The starting design is an 89-residue helical minibinder that lays its second and third helices against a largely helical surface of its target, a YbaB/EbfC DNA-binding family protein from Pseudonocardiaceae.

Target sequence: MASGYNRHMAEPRWDGLLSGDPGQAERGIDDWVEGMRNRADRLKALRDQMEQIRVTETSVNGAVVVTVDSTGSPVDVRFTDRAASVRPDDLGRLFMSTLNAARARIAGEVRAATESQVGDDLPDTRRMVVDAYRDRFGDTPPPAPRARRHVDDDFGDDSYLR

Starting design: SGEARREKDRIMREFEAAGDDLEKKKELTKEMAALLRKSGSMSEEEKEELKRALQEMKAGIIKLVGNLEKLQVYMIPGIPPAIAAILAQ

The binder's second helix meets target Trp14, Leu18 and Val33 and forms salt bridges to target Asp30 and Arg37. Its third helix runs past target Trp32, Met36, Leu43 and Met50, while its fourth rests near target Met128. The structures and binding effects described here are model predictions, not experimental findings. Each round makes replacements in the best design so far, called the parent sequence.

The first round changes Ile62 to Phe in the binder's third helix, where isoleucine rests against target Trp32. According to the structural model, this decreases binding, and the parent sequence stays. The variant cannot be placed reliably, so crowding by the larger ring is only a guess.

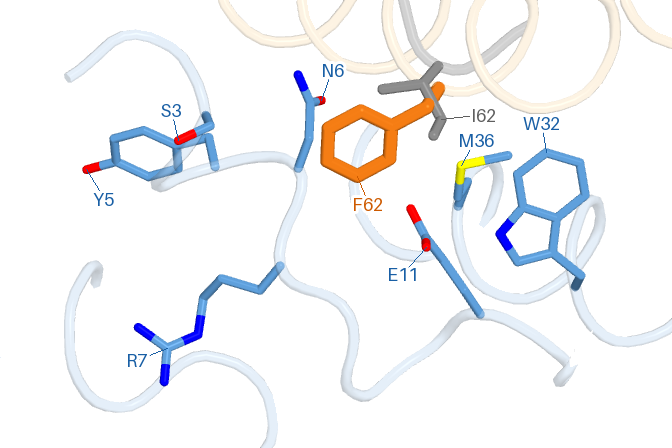
Ile62 to Phe is overlaid on the parent's pose, with the old side chain gray, the new one orange, and target residues including Trp32 and Met36 blue. In every panel, a dashed line is a polar contact in that particular model; the text goes by what most predictions agree on, which may be fewer bonds.

Next comes Leu22 to Lys, at a second-helix position touching target Val33. The binder with this replacement is predicted to fall far short of the parent sequence and is dropped. No dependable pose emerges, but a charged amine is plausibly a poor partner for a nonpolar valine.

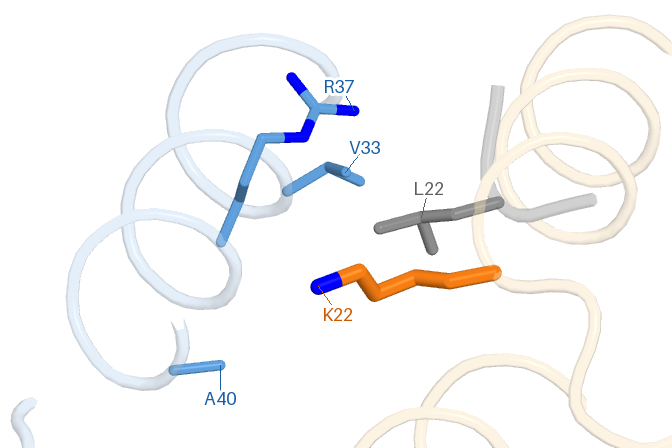
Leu22 to Lys is shown with target Val33, Arg37 and Ala40.

Round three pairs Ile62 to Pro with Ile76 to Leu in the third helix. The former isoleucine contacts target Trp32, the latter target Arg47 and Met50. The binder bearing both is expected to underperform the parent sequence and is set aside. Its placement is uncertain. Proline may disrupt the helix, though the two effects cannot be separated.

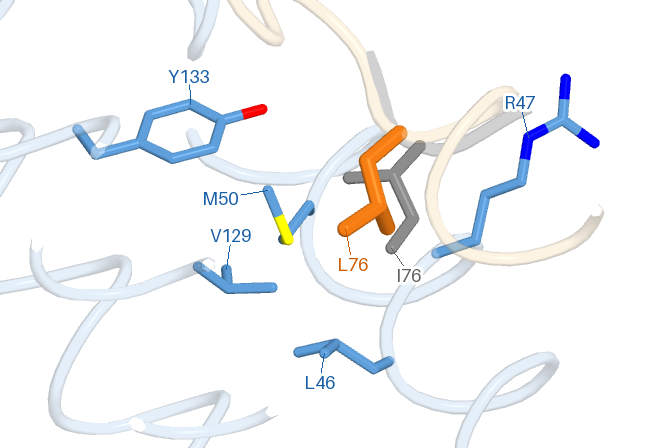
Ile76 to Leu appears among target Leu46, Arg47, Met50, Val129 and Tyr133.

Round four combines Arg37 to Leu with Gly66 to Glu. Binder Arg37, in the second helix, hydrogen-bonds to the backbone of target Leu17 and touches Asp21 and Pro22; Gly66, in the third, has no steady partner. As for this pair, the binder ends up binding better in the model, and both are carried forward. Leu37 lies against target Leu18 and Pro22, a reasonable nonpolar match, while Glu66 hydrogen-bonds to target Ser3 and touches Tyr5. Either could explain the gain, which comes despite binder Ile79 losing a backbone hydrogen bond to target Tyr133.

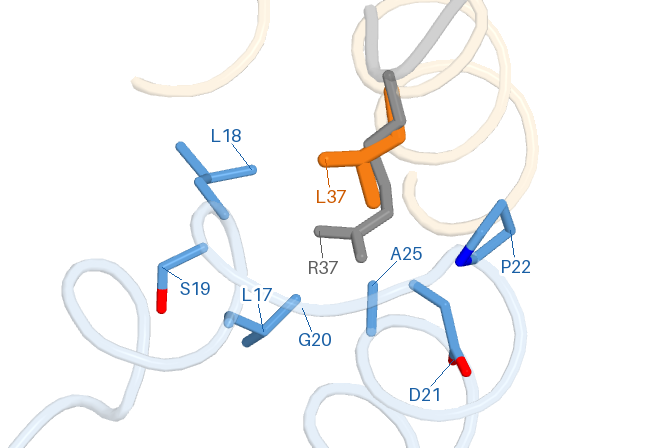
Binder Arg37 to Leu is shown beside target Leu17, Leu18, Asp21 and Pro22.

Round five changes Lys58 to Arg, where the third helix meets target Trp14 and Trp32. As a result, predicted affinity is neither gained nor lost, and lysine stays. Arginine touches the same tryptophans, suggesting that either long, positive side chain can lie along these rings.

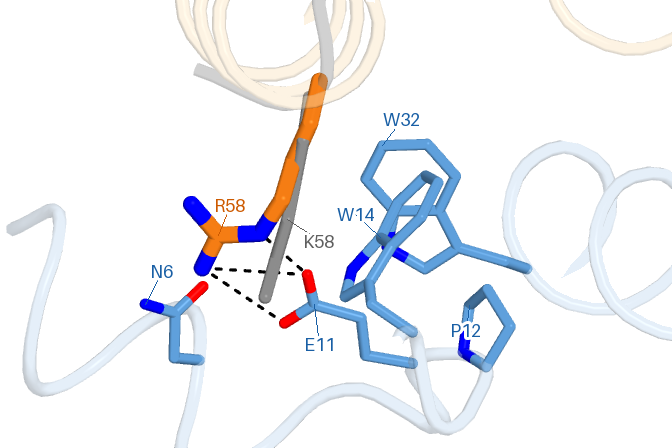
Lys58 to Arg is drawn with target Glu11, Trp14 and Trp32.

In the fourth helix, Leu87 to Val shortens a side chain that contacts target Met128. According to the structural model, binding is essentially unaffected, and the replacement is not kept. Valine still reaches the methionine, so the extra length seems unnecessary.

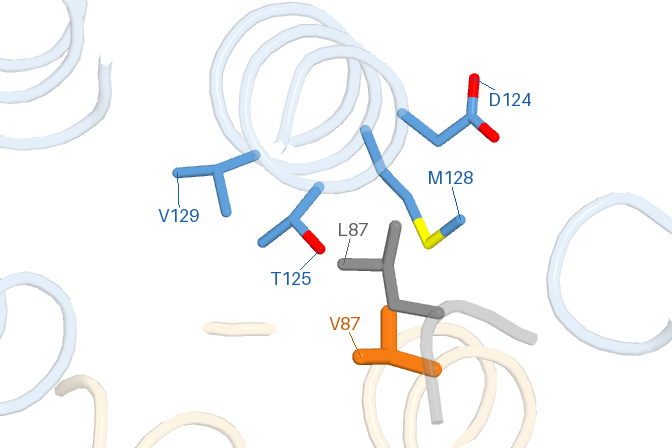
Leu87 to Val appears near target Thr125, Met128 and Val129.

Round seven joins Lys26 to Asp with Ile62 to Asn. Lys26, in the second helix, forms a salt bridge with target Asp30, touches Val33 and sits near the target's positive Arg37; Ile62 contacts target Trp32. The binder with these replacements is predicted to underperform the parent sequence by a wide margin and is discarded. No trustworthy pose is available. Repulsion from target Asp30 and a polar amide in place of nonpolar packing are both plausible causes.

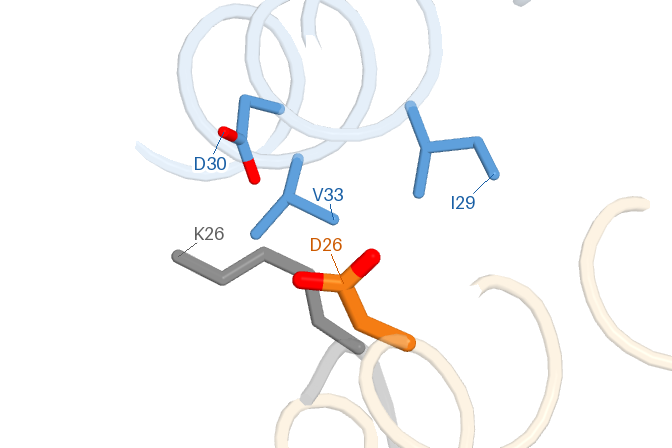
Lys26 to Asp is shown with target Ile29, Asp30 and Val33.

Round eight changes Pro77 to Leu at the end of the third helix, where proline touches target Met50 and Glu51 and its backbone hydrogen-bonds to target Tyr133. The binder bearing leucine outperforms the parent sequence in the prediction and takes its place. Leu77 contacts target Val129, while neighbouring Ile76 gains target Leu46 and Arg47 and takes over the backbone bond to Tyr133. This nonpolar repacking apparently outweighs the loss of binder Gly78's hydrogen bond to target Arg136 and of fourth-helix contacts with target Met128.

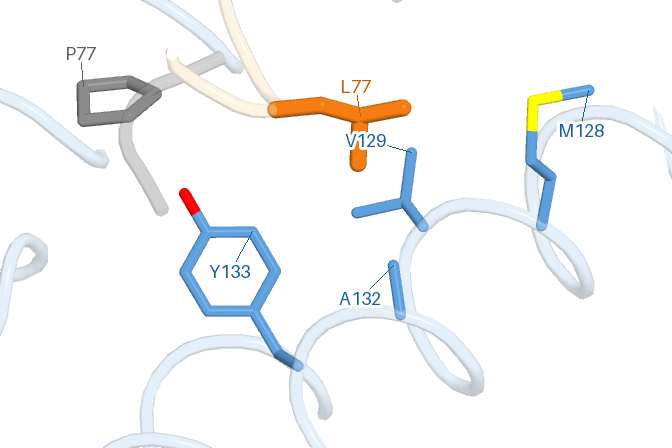
Pro77 to Leu is shown with the old binder overlaid on the new pose, beside target Met128, Val129, Ala132 and Tyr133.

Round nine brings Lys30 to Tyr, Leu37 to Tyr and Met75 to Lys. In the second helix, Lys30 pairs with target Asp30 and lies along Glu26 and Ile29, while Leu37 touches target Leu18 and Pro22. Met75, in the third, rests on target Arg47. As for this combination, modelled binding ends up far worse, and none of it is retained. Tyr30 trades the salt bridge for a hydrogen bond, Tyr37 hydrogen-bonds to the target backbone from Leu17 to Gly20, and Lys75 only grazes the like-charged arginine. The new hydrogen bonds may not repay the lost charge pairing and packing, but no single replacement can be blamed.

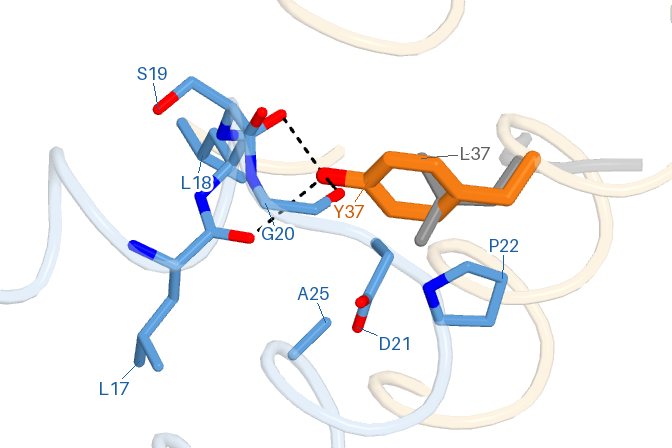
Leu37 to Tyr is drawn alongside target Leu17 through Pro22.

Round ten makes Leu54 to Met and Val65 to Glu in the third helix. Leu54 touches target Trp14 and Leu18, and Val65 touches target Met36. As a result of the pair, computed affinity is about unchanged, so the parent sequence stands. Both new residues keep those partners, probably because methionine remains nonpolar and glutamate can pack through its carbon stem.

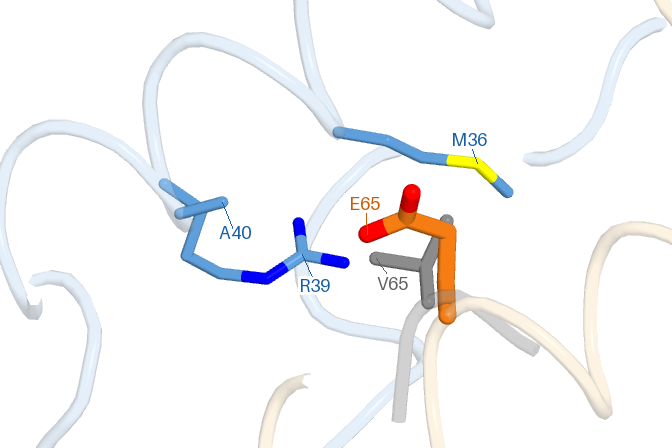
Val65 to Glu appears with target Met36, Arg39 and Ala40.

Round eleven combines Glu23 to Asp, Lys58 to Arg and Gln72 to Thr. Glu23, in the second helix, forms a salt bridge with target Arg37. In the third, Lys58 pairs with target Glu11 beside Trp14 and Trp32, and Gln72 touches target Leu43 and Lys44. According to the structural model, the set increases binding, and all three enter the parent sequence. Asp23 and Arg58 preserve the salt bridges, Arg58 still meets both tryptophans, and Thr72 keeps only Leu43. These contacts do not explain the gain. Arg58 alone was neutral in an earlier parent, so the other replacements or the combination may be responsible.

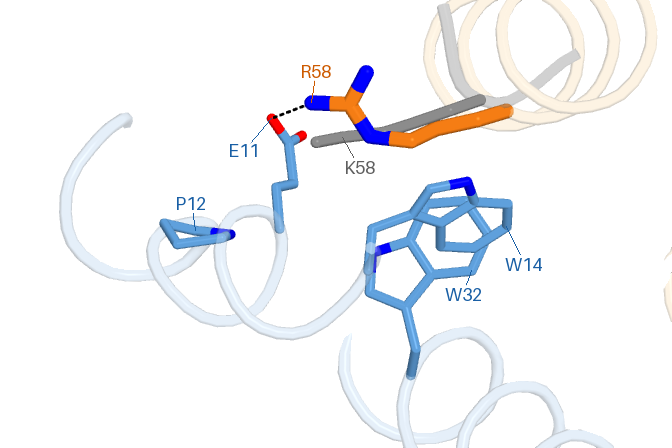
Lys58 to Arg is shown among target Glu11, Pro12, Trp14 and Trp32.

Round twelve changes Ile79 to Gly in the loop after the third helix, where isoleucine now has no lasting target contact. The binder with glycine is predicted to match the parent sequence, which is retained. Glycine finds no partner either, suggesting that this side chain contributes little.

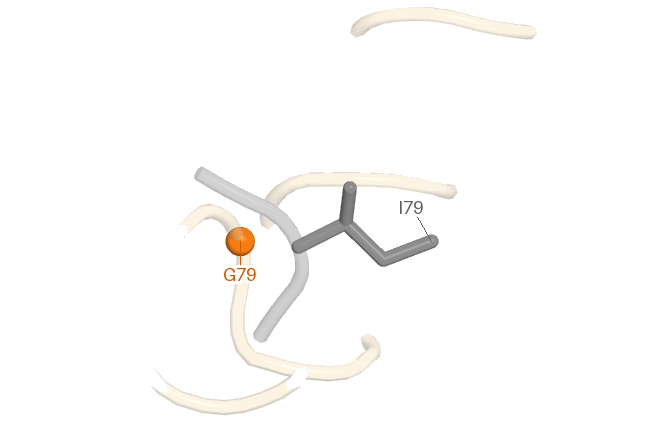
Ile79 to Gly is shown with no target residue close enough to draw.

Next, Leu77 to Ala trims a side chain lying against target Met128 and Val129. The binder bearing alanine is expected to bind far more weakly than the parent sequence, so leucine stays. Alanine merely brushes target Ala132, Tyr133 and Arg136. Although binder Val73 picks up target Met128, a methyl group at position 77 seems too small to cover this nonpolar patch.

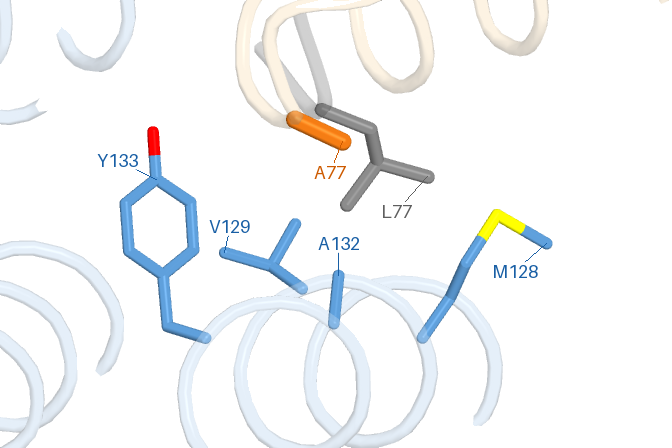
Leu77 to Ala is drawn with target Met128, Val129, Ala132 and Tyr133.

Round fourteen changes Leu37 to Phe, where leucine contacts target Leu18, Gly20 and Pro22. As for this replacement, predicted binding ends up about as good as before, and leucine is kept. The ring holds those partners and adds target Asp21 and Ala25. There appears to be room beside this target loop, but little reward for filling it.

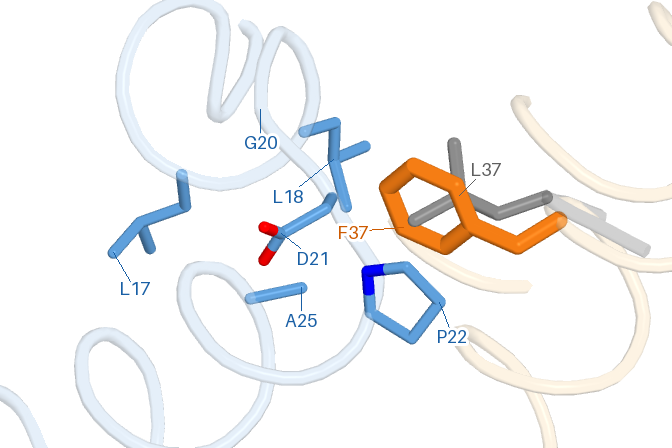
Leu37 to Phe appears beside target Leu18, Gly20, Asp21, Pro22 and Ala25.

Round fifteen makes Ala33 to Leu, Leu36 to Ile and Ile76 to Thr. In the second helix, Ala33 scarcely reaches target Leu18, Ala25 and Ile29, and Leu36 rests on target Leu18. Ile76 sits among target Leu46, Arg47, Met50 and Val129, with its backbone bonded to Tyr133. As a result of these replacements, much predicted affinity is lost, and the parent sequence stays. The binder shifts: Leu33 meets target Glu26 and Ile29, Ile36 keeps target Leu18, and Thr76 touches target Met50, Val129 and Tyr133 without the backbone bond. Binder Lys26 leaves target Asp30 for Glu34. Added bulk at position 33 or reduced nonpolar surface at 76 could be responsible, though neither is tested alone.

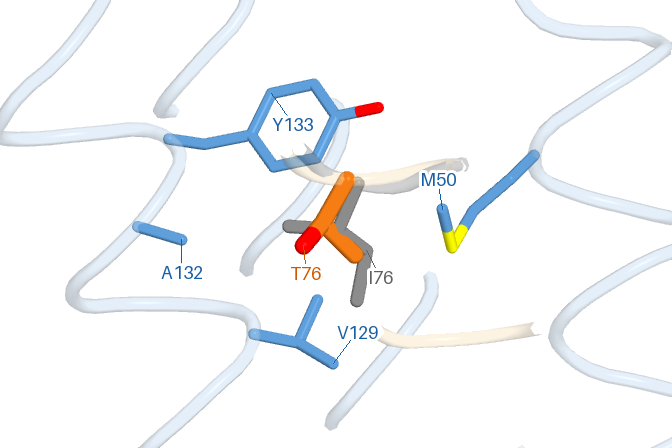
Ile76 to Thr is shown with the old binder overlaid on the new pose, near target Met50, Val129, Ala132 and Tyr133.

The best design overall comes from round eleven and carries Glu23 to Asp, Arg37 to Leu, Lys58 to Arg, Gly66 to Glu, Gln72 to Thr and Pro77 to Leu. It is predicted to bind far better than the start, through a confidently modelled interface.

Final design: SGEARREKDRIMREFEAAGDDLDKKKELTKEMAALLLKSGSMSEEEKEELKRALQEMRAGIIKLVENLEKLTVYMILGIPPAIAAILAQ

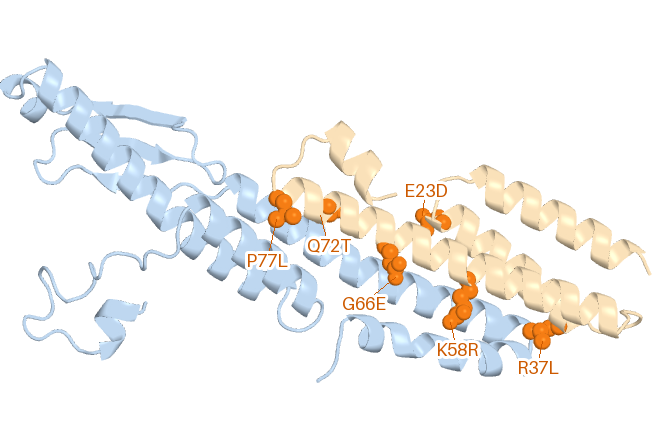
The final complex shows the target in pale blue and the binder in pale orange, with side chains that differ from the start as orange spheres.

Against this target, the predictions favor nonpolar packing from two binder helices, flanked by complementary charges. The clearest preferences, from single replacements, are Leu77 against target Met128 and Val129, Leu22 against target Val33, and Ile62 against target Trp32 and Met36. Contacts and combined replacements more tentatively support Ile76 beside target Met50, lysines at 26 and 30 facing target Asp30, and an acid at 23 facing target Arg37. Binder position 58 accepts lysine or arginine beside target Glu11 and the tryptophans, and position 37 accepts leucine or phenylalanine. Positions 54, 65, 79 and 87 tolerate the replacements tried.

The predictions disfavor lysine at binder position 22, phenylalanine at 62 and alanine at 77. They also disfavor combinations that put proline or asparagine at 62, place threonine at 76, or give up a salt bridge to target Asp30.